Antibody Fv design against an addiction module antitoxin

The target is a protein from Bacillota annotated as an addiction module antitoxin, and the sequence used here may be a single domain of it.

Target sequence: MFEIIATEQFEKDIKFYKRKKKFTNIDDDIDAIIEELEEGNLIGDELKGLELPSNEHSFKVRVANSNTNVGKSNGYRLIYYVVKDDLTIFLLTVYYKKEQEDITVREIVGLIEKYCMD

The site covers a helix near the C terminus, the loops at either end of it, and a neighbouring loop and strands. The binder is an antibody Fv.

Starting design: VH: QVQLVQSGAEVKKPGSSVKVSCKASGYTFTDYGISWVRQAPGQGLEYLGIIVIRRNIKNYNEKFKGRVTITADKSTSTAYMELSSLRSEDTAVYYCARLFDFSYERPEEVGVWGQGTMVTVSS VL: DVVMTQSPLSLPVTLGQPASISCRSSQSLDGPLLPGELYWFQQRPGQSPRRLIYKASNRYSGVPDRFSGSGSGTDFTLKISRVEAEDVGVYYCMQGVTIRVTFGQGTKLEIK

Folding the sequences together gives this model.
């Protein structure tokens, strides 16, 4: 139902974790998340501190890391942006919580402004 | 040349509202956000909020969230800040400023401030 | 909120002497995508703020080279190598890591 678009940043993140960190399971770890999103199930915690247009939303989803056997609380964070009128979801970035500071709201807005107009 | 030109000074009574305009020129208006910052006499700088123009994304300082409304008109390249239920402590100079480049490409092009708008709230 | 703490808050300086202003943040200003999000502004008496330094250490075009910025993480410094009469005013640091920007309290620089 929803079209899922991986941004250039998201693709770089996946490549980094697969190749540099050897987290070869990352695609499998996020597959269930992508299936939920395709069905229109907007899982995760909605971003706070911003007022988006009424048909637009941004979420953070916690994902287990099966390469390190770490559960959702210390696993990956997947950030996505929804444009409901277009039935489109942009995968903005994914990062492993143990190896990176949390992305800021300012940085999320930057990714939206950079990638979600093309 | 990048410029932010604000509307003129205002004298207001308590309980009323004020709407300050900020007209941008010399750049692509939708590529940046417009932040609003105020300065009470003899005091420091206090953030009110921001509008990210292209997608109409907004953030407000919680202290003012119930009283501040920030908008923009893309066709005139003008941002607006409206502060309602004015009190004497809202007497300040109100600035618009371009404080972010959300594209990550031109950090040296931000930091432009308007000339300020004095708002005086007195009975 | 990211708390920005400046010191000193009042800085009397003899003309021609150096000045140094410290700014400390309550958290790192190095975001995963945008490192070094610290800015310095100068506000001369009766004027709006004027940009001086972006991303901790880079001078804006038109800013005299007697101004320099340094620091990383949580600790930042603005230096003026030889203070001139036109440098009188209040200096603010600002963090840009969060969309809700925050400012230091200001440092009032005065001659003598």
């Amino acid at each position: 139902m929803f079209e899922i678009i991986a941004t250039e940043q998201f693709e770089k993140d996946i490549k980094f974790y697969k190749r540099k960190k050897k987290f070869t399971n990352i695609d499998d770890d996020i597959d269930a998340i992508i299936e939920e999103l395709e069905e229109g199930n907007l899982i995760g915690d909605e971003l706070k501190g911003l007022e988006l247009p009424s048909n637009e939303h941004s979420f953070k989803v916690r994902v287990a890391n099966s390469n390190t056997n770490v559960g959702k609380s210390n696993g990956y964070r997947l950030i996505y942006y929804v444009v409901k009128d277009d039935l489109t979801i942009f995968l903005l970035t994914v990062y492993y919580k143990k190896e990176q500071e949390d992305i800021t709201v300012r940085e999320i807005v930057g990714l939206i402004e950079k990638y979600c107009m093309d | 040349q990048v410029q932010l030109v604000q509307s003129g000074a205002e004298v207001k009574k308590p309980g009323s509202s004020v709407k300050v305009s900020c007209k941008a020129s010399g750049y692509t208006f939708t590529d940046y956000g417009i932040s609003w910052v105020r300065q009470a006499p003899g005091q420091g700088l206090e953030y009110l909020g921001i509008i990210v123009i292209r997608r109409n994304i907004k953030n407000y300082n919680e202290k003012f969230k119930g009283r501040v409304t920030i908008t923009a008109d893309k066709s005139t390249s003008t941002a607006y800040m409206e502060l309602s239920s004015l009190r004497s402590e809202d007497t300040a100079v109100y600035y618009c400023a371009r404080l972010f480049d959300f594209s990550y490409e031109r950090p040296e092009e931000v930091g432009v401030w308007g000339q300020g708008t004095m708002v005086t709230v007195s009975s | 909120d990211v708390v920005m703490t400046q010191s000193p808050l009042s800085l009397p300086v003899t003309l021609g002497q150096p000045a140094s202003i410290s700014c400390r943040s309550s958290q790192s200003l190095d975001g995963p995508l945008l490192p070094g999000e610290l800015y310095w502004f100068q506000q001369r008496p009766g004027q709006s703020p004027r940009r001086l330094i972006y991303k901790a250490s880079n001078r804006y075009s038109g800013v005299p080279d007697r101004f320099s910025g340094s620091g990383s993480g949580t600790d930042f410094t603005l230096k003026i190598s030889r203070v001139e009469a036109e440098d009188v005013g209040v200096y603010y640091c600002m963090q840009g890591v969060t969309i809700r920007v925050t400012f230091g309290q200001g440092t009032k620089l005065e001659i003598k």

Binder residues are marked HC (heavy chain) or LC (light chain) and numbered sequentially along each chain. The structures and outcomes are all computed predictions, so experiments might tell a different story.

In the starting model, CDR-H2 lies across the target loop from G49 to L52, and HC R54 and HC R55 form salt bridges with target E113 and E56, respectively. CDR-H3 rests on the helix, while the LC loops gather around target T104, R106 and E107. Each variant is built on the best design so far, the incumbent, and compared with it.

Variant 1 makes the change LC V97L in CDR-L3. Predicted affinity increases, and this becomes the incumbent. Valine holds target T104 through a backbone hydrogen bond. Leucine keeps that bond and also packs against the threonine, so its extra reach probably improves the fit at the start of the helix. Nearby, LC L33 gains contact with target I103, and LC P32 loses contact with target E107.

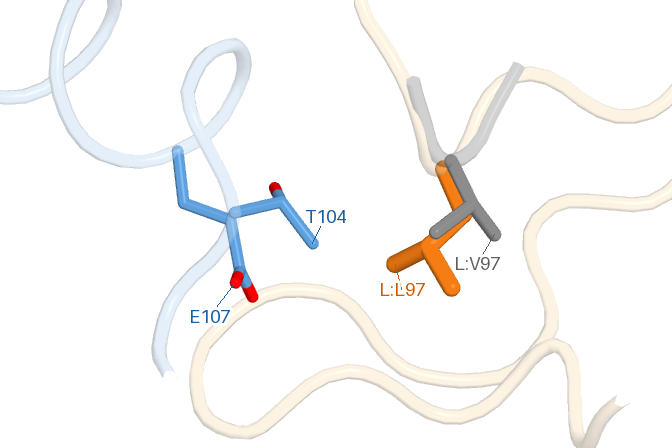
LC V97L beside target T104 and E107, with the old side chain in gray, the new one in orange and target residues in blue. Throughout, dashed lines are the polar contacts of just the one model drawn; the description keeps to bonds found in a majority of the models.

Variant 2 combines HC R55Q, HC F100S and LC L34F. By the model it is far less likely to bind. In the incumbent, HC R55 bonds to target E56, Y81 and the C116 backbone, while HC F100 and LC L34 both lie against target R106. Glutamine cannot make the salt bridge, and serine offers little packing surface. However, the variant cannot be placed reliably on the target, so the cause remains open.

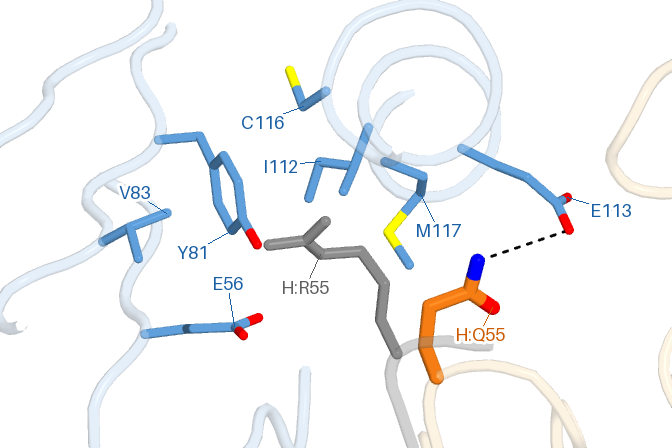
HC R55Q with target E56, Y81 and C116.

Variant 3 carries HC T30K, LC L33M and LC I99Q, and predicted binding is greatly reduced. The methionine retains the leucine's contacts and extends to target Q9 and T93. The glutamine still meets target R106, and the lysine finds no lasting partner. Elsewhere, HC R55 loses its salt bridge to target E56. That loss or the polar side chain at LC 99 may be responsible, but neither is isolated.

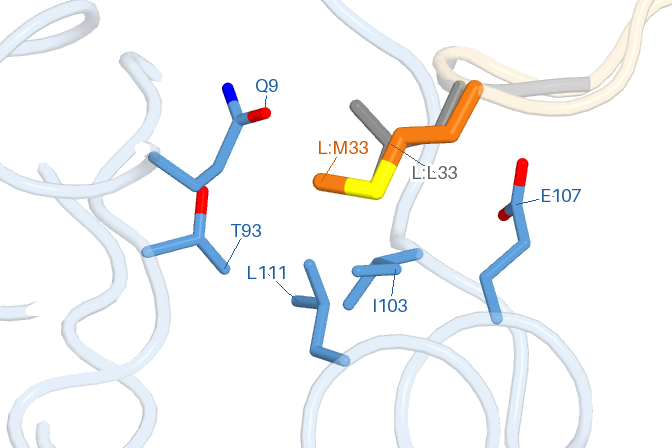
LC L33M with target Q9, T93, I103, E107 and L111.

Variant 4 tests LC I99E alone. Predicted affinity decreases sharply. The side chain shifts from target R106 to V105, and some packing by HC R55 and LC L33 is lost. Although an acid near arginine looks attractive, no salt bridge appears. The likely cost is stripping water from a charged group and leaving it unpaired against a nonpolar surface.

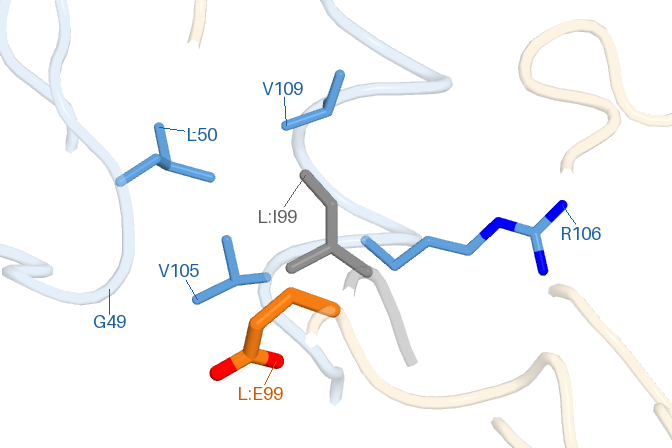
LC I99E with target L50, V105, R106 and V109.

Variant 5 brings together HC N56M, HC Y104Q and LC I99Q, a set that is expected to hurt. HC 56 only grazes target E51 and P53 in either form. HC Q104 gives up the tyrosine's packing and hydrogen bonds along the helix, and the salt bridge from HC E105 to target K114 disappears. LC Q99 moves from target R106 to V105, again putting a polar residue against valine. Several of these effects could contribute.

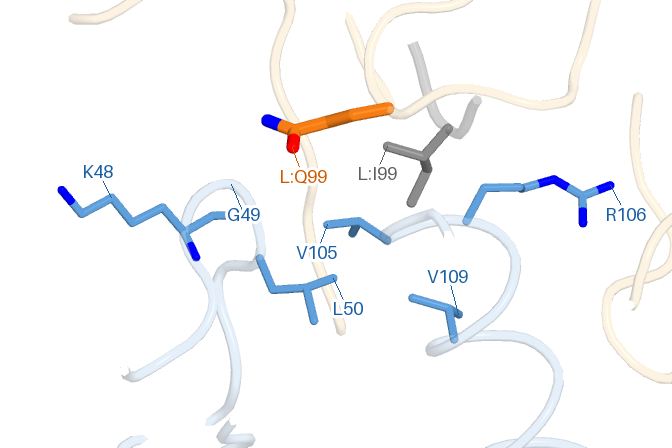
LC I99Q with target L50, V105, R106 and V109.

Variant 6 has HC F100I, HC Y104G and LC P32I. Predicted binding is essentially unchanged, and variant 1 stays the incumbent. HC I100 packs against target R106 as phenylalanine does. LC I32 trades proline's contact with target Q100 for Y95 and E101 to I103, and its backbone bonds to target E107. On the other side, HC G104 loses the tyrosine's contacts, and HC R55 lets go of target E56 and Y81. The gains and losses may cancel.

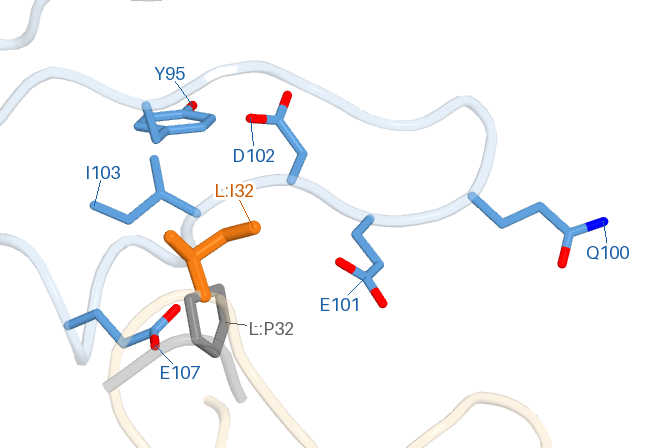
LC P32I with target Y95, Q100 to I103, and E107.

Variant 7 has HC Y104G, LC P32L and LC T98D. Predicted binding is improved, and all three changes carry forward. LC L32 settles against target Y95 and I103, and its backbone, which has the amide hydrogen that proline lacks, bonds to target E107. LC D98 only brushes target V105 and R106, though its negative charge could suit the arginine and the helix's N-terminal end. The contacts of HC Y104 are lost again, so they appear dispensable in this setting.

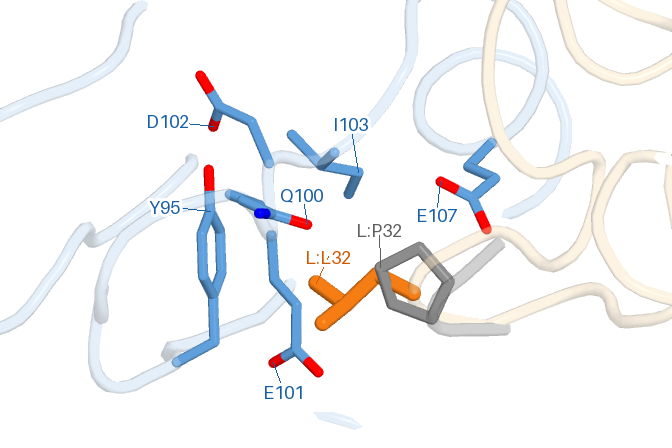
LC P32L with target Y95, Q100, I103 and E107.

Variant 8 is the reversion LC L32P, which leaves predicted binding about the same. The incumbent keeps its leucine. Proline loses target Y95 and the bond to target E107, but packs on target Q100, D102 and I103. The leucine's contacts therefore probably do not explain the previous gain. Since HC Y104G brings no net benefit in variant 6, LC T98D is the likelier source, although the evidence is indirect.

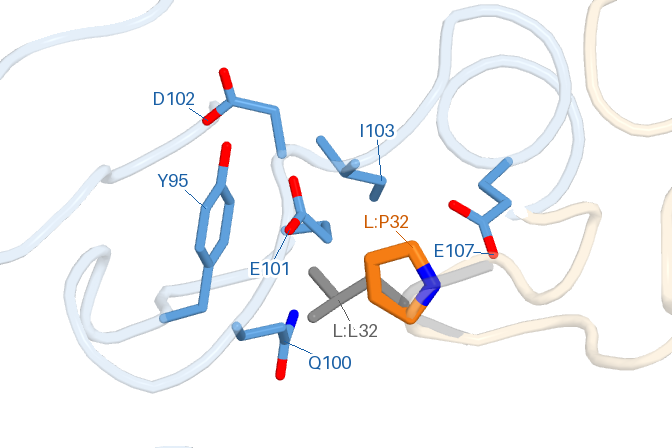
LC L32P with target Y95, Q100, D102, I103 and E107.

Variant 9 introduces HC F100I, LC P35K and LC I99L. Predicted affinity holds about level, and the changes are not kept. HC I100 maintains contact with target R106, LC L99 covers target V105 and R106 just as isoleucine does, and LC 35 has no stable contact before or after. Exchanging one hydrophobic side chain for another seems to be tolerated at HC 100 and LC 99.

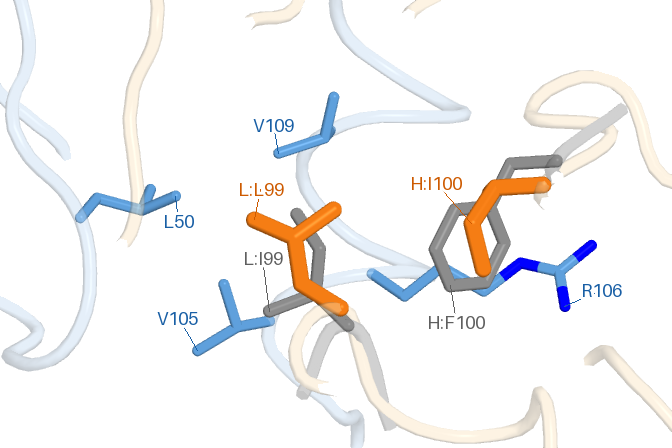
LC I99L and HC F100I with target L50, V105, R106 and V109.

With HC R55L, LC L32I and LC D98E, variant 10 is less likely to bind, by the model. The incumbent's HC R55 pairs with target E56 and D118 and hydrogen-bonds to target Y81 and the backbone of C116 and M117. Leucine replaces this network with packing on target I112, E113 and M117. LC I32 preserves the earlier contacts and LC E98 reaches target T104, which makes the missing arginine the most plausible cause.

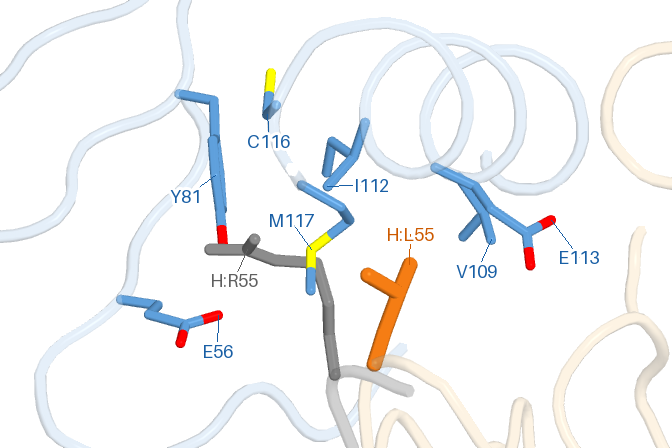
HC R55L with target E56, Y81, I112, E113 and M117.

Variant 11 combines HC F100I, HC S103R and LC R100P. The set is expected to help, and it becomes the incumbent. Where serine has no lasting contact, HC R103 lies along target E113 and K114 and hydrogen-bonds to the E113 backbone. HC I100 stays on target R106. LC P100 makes no steady contact but may shape CDR-L3, since LC D98 now engages target T104 and the V105 backbone, and LC L97 reaches target E107. Either the arginine or the proline could account for the gain.

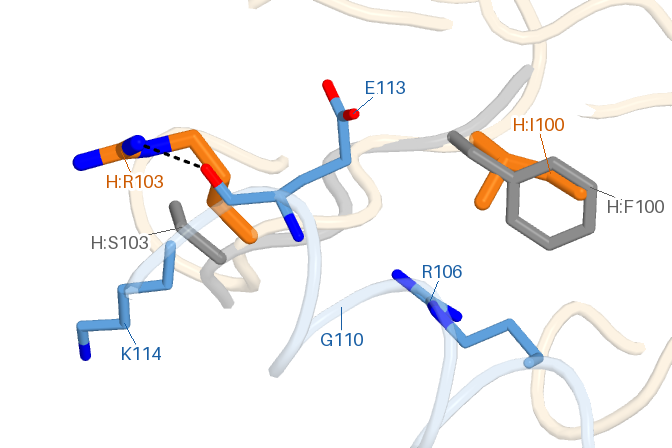
HC S103R and HC F100I with target R106, G110, E113 and K114.

Variant 12 makes the changes HC T30H, HC K58Y and LC L32V, and predicted affinity decreases. HC Y58 keeps the backbone hydrogen bond with target E51 but loses lysine's packing on it, along with a positive charge near that acid. LC V32 retains leucine's contacts and adds target Q100, while HC H30 has no stable partner. The loss at HC 58 is a reasonable explanation, though it is not tested alone.

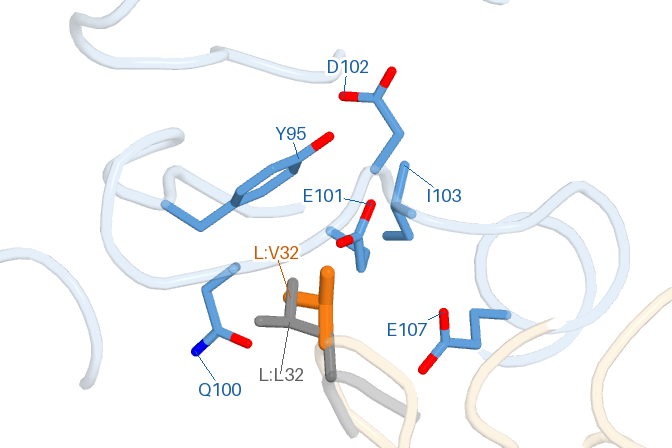
LC L32V with target Y95, Q100, I103 and E107.

Variant 13 carries HC R55L, LC L32I and LC D98T. Predicted binding is strongly reduced. HC L55 again swaps the salt bridge with target E56 for packing, and LC I32 again preserves the contacts at its position. LC T98 loses aspartate's hold on target T104 and the V105 backbone, and LC I99 slips off target V105. Weakening both ends of the site may explain why the drop exceeds that of variant 10, although the incumbents differ.

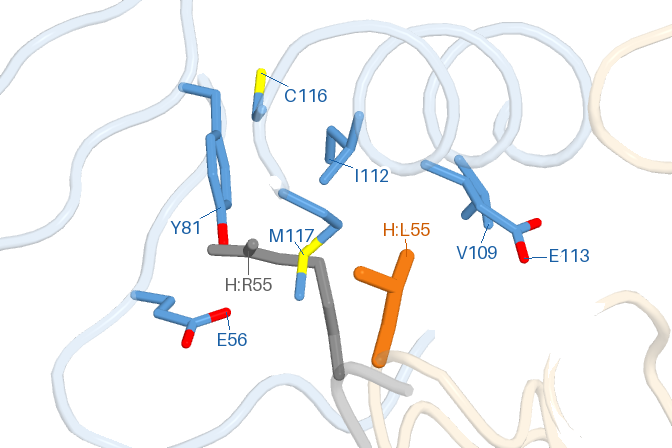
HC R55L with target E56, I112, E113, C116 and M117.

Variant 14 joins HC R55Y, HC R103K and LC E37W, which together are expected to hurt badly. HC Y55 rests on target E113 and M117 without pairing with E56. HC K103 still touches target E113 but loses the backbone bond and the contact with K114. LC W37 forfeits glutamate's salt bridge to target R106, and HC R54 loses its own to target E113. The combined loss of charge pairing probably drives the result.

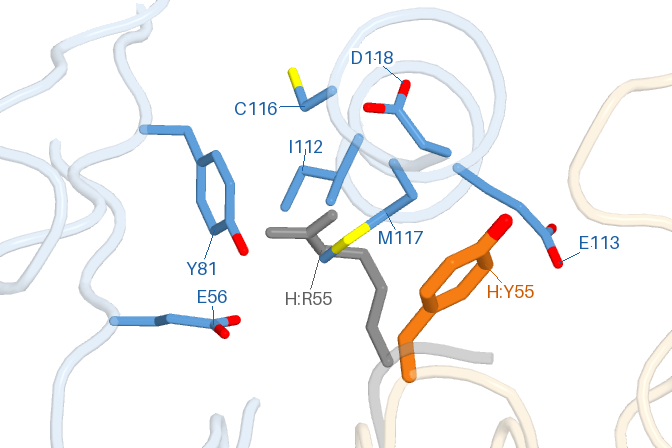
HC R55Y with target E56, Y81, E113, M117 and D118.

The best design overall is variant 11, whose predicted binding is greatly improved over the start and whose interface is modelled with confidence. It carries HC F100I, HC S103R, HC Y104G, LC P32L, LC V97L, LC T98D and LC R100P.

Final design: VH: QVQLVQSGAEVKKPGSSVKVSCKASGYTFTDYGISWVRQAPGQGLEYLGIIVIRRNIKNYNEKFKGRVTITADKSTSTAYMELSSLRSEDTAVYYCARLIDFRGERPEEVGVWGQGTMVTVSS VL: DVVMTQSPLSLPVTLGQPASISCRSSQSLDGLLLPGELYWFQQRPGQSPRRLIYKASNRYSGVPDRFSGSGSGTDFTLKISRVEAEDVGVYYCMQGLDIPVTFGQGTKLEIK

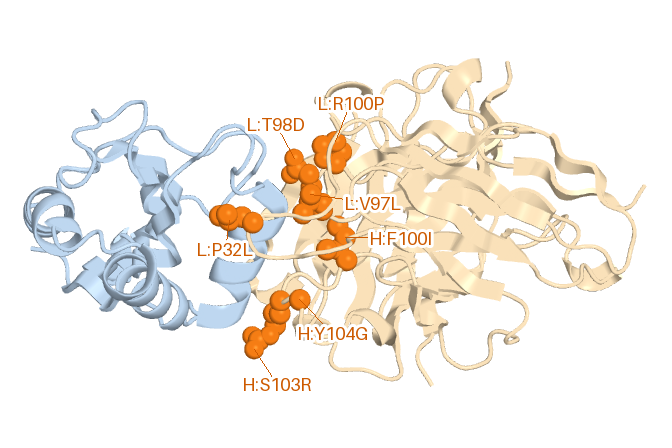
The final complex, with the target in pale blue, the binder in pale orange and side chains that differ from the start as orange spheres.

The predictions favor a binder that combines hydrophobic packing at the start of the target helix with matched charges around it. Leucine at LC 97, against target T104, is the one gain traced to a single change. Target V105 and R106 suit isoleucine or leucine at LC 99, with phenylalanine or isoleucine at HC 100 also against R106. The CDR-L1 backbone holds target E107, and LC 32 accepts leucine or proline.

On evidence from combined changes, the predictions also favor acidic residues near the start of the helix, namely LC E37 and LC D98. Toward the target's acidic residues they favor basic ones: HC R55 for E56, HC R54 and HC R103 for E113, and HC K58 for E51. The changes to avoid are glutamate and probably glutamine at LC 99, uncharged replacements for HC R55, and trading a salt bridge for a bulky hydrophobic side chain.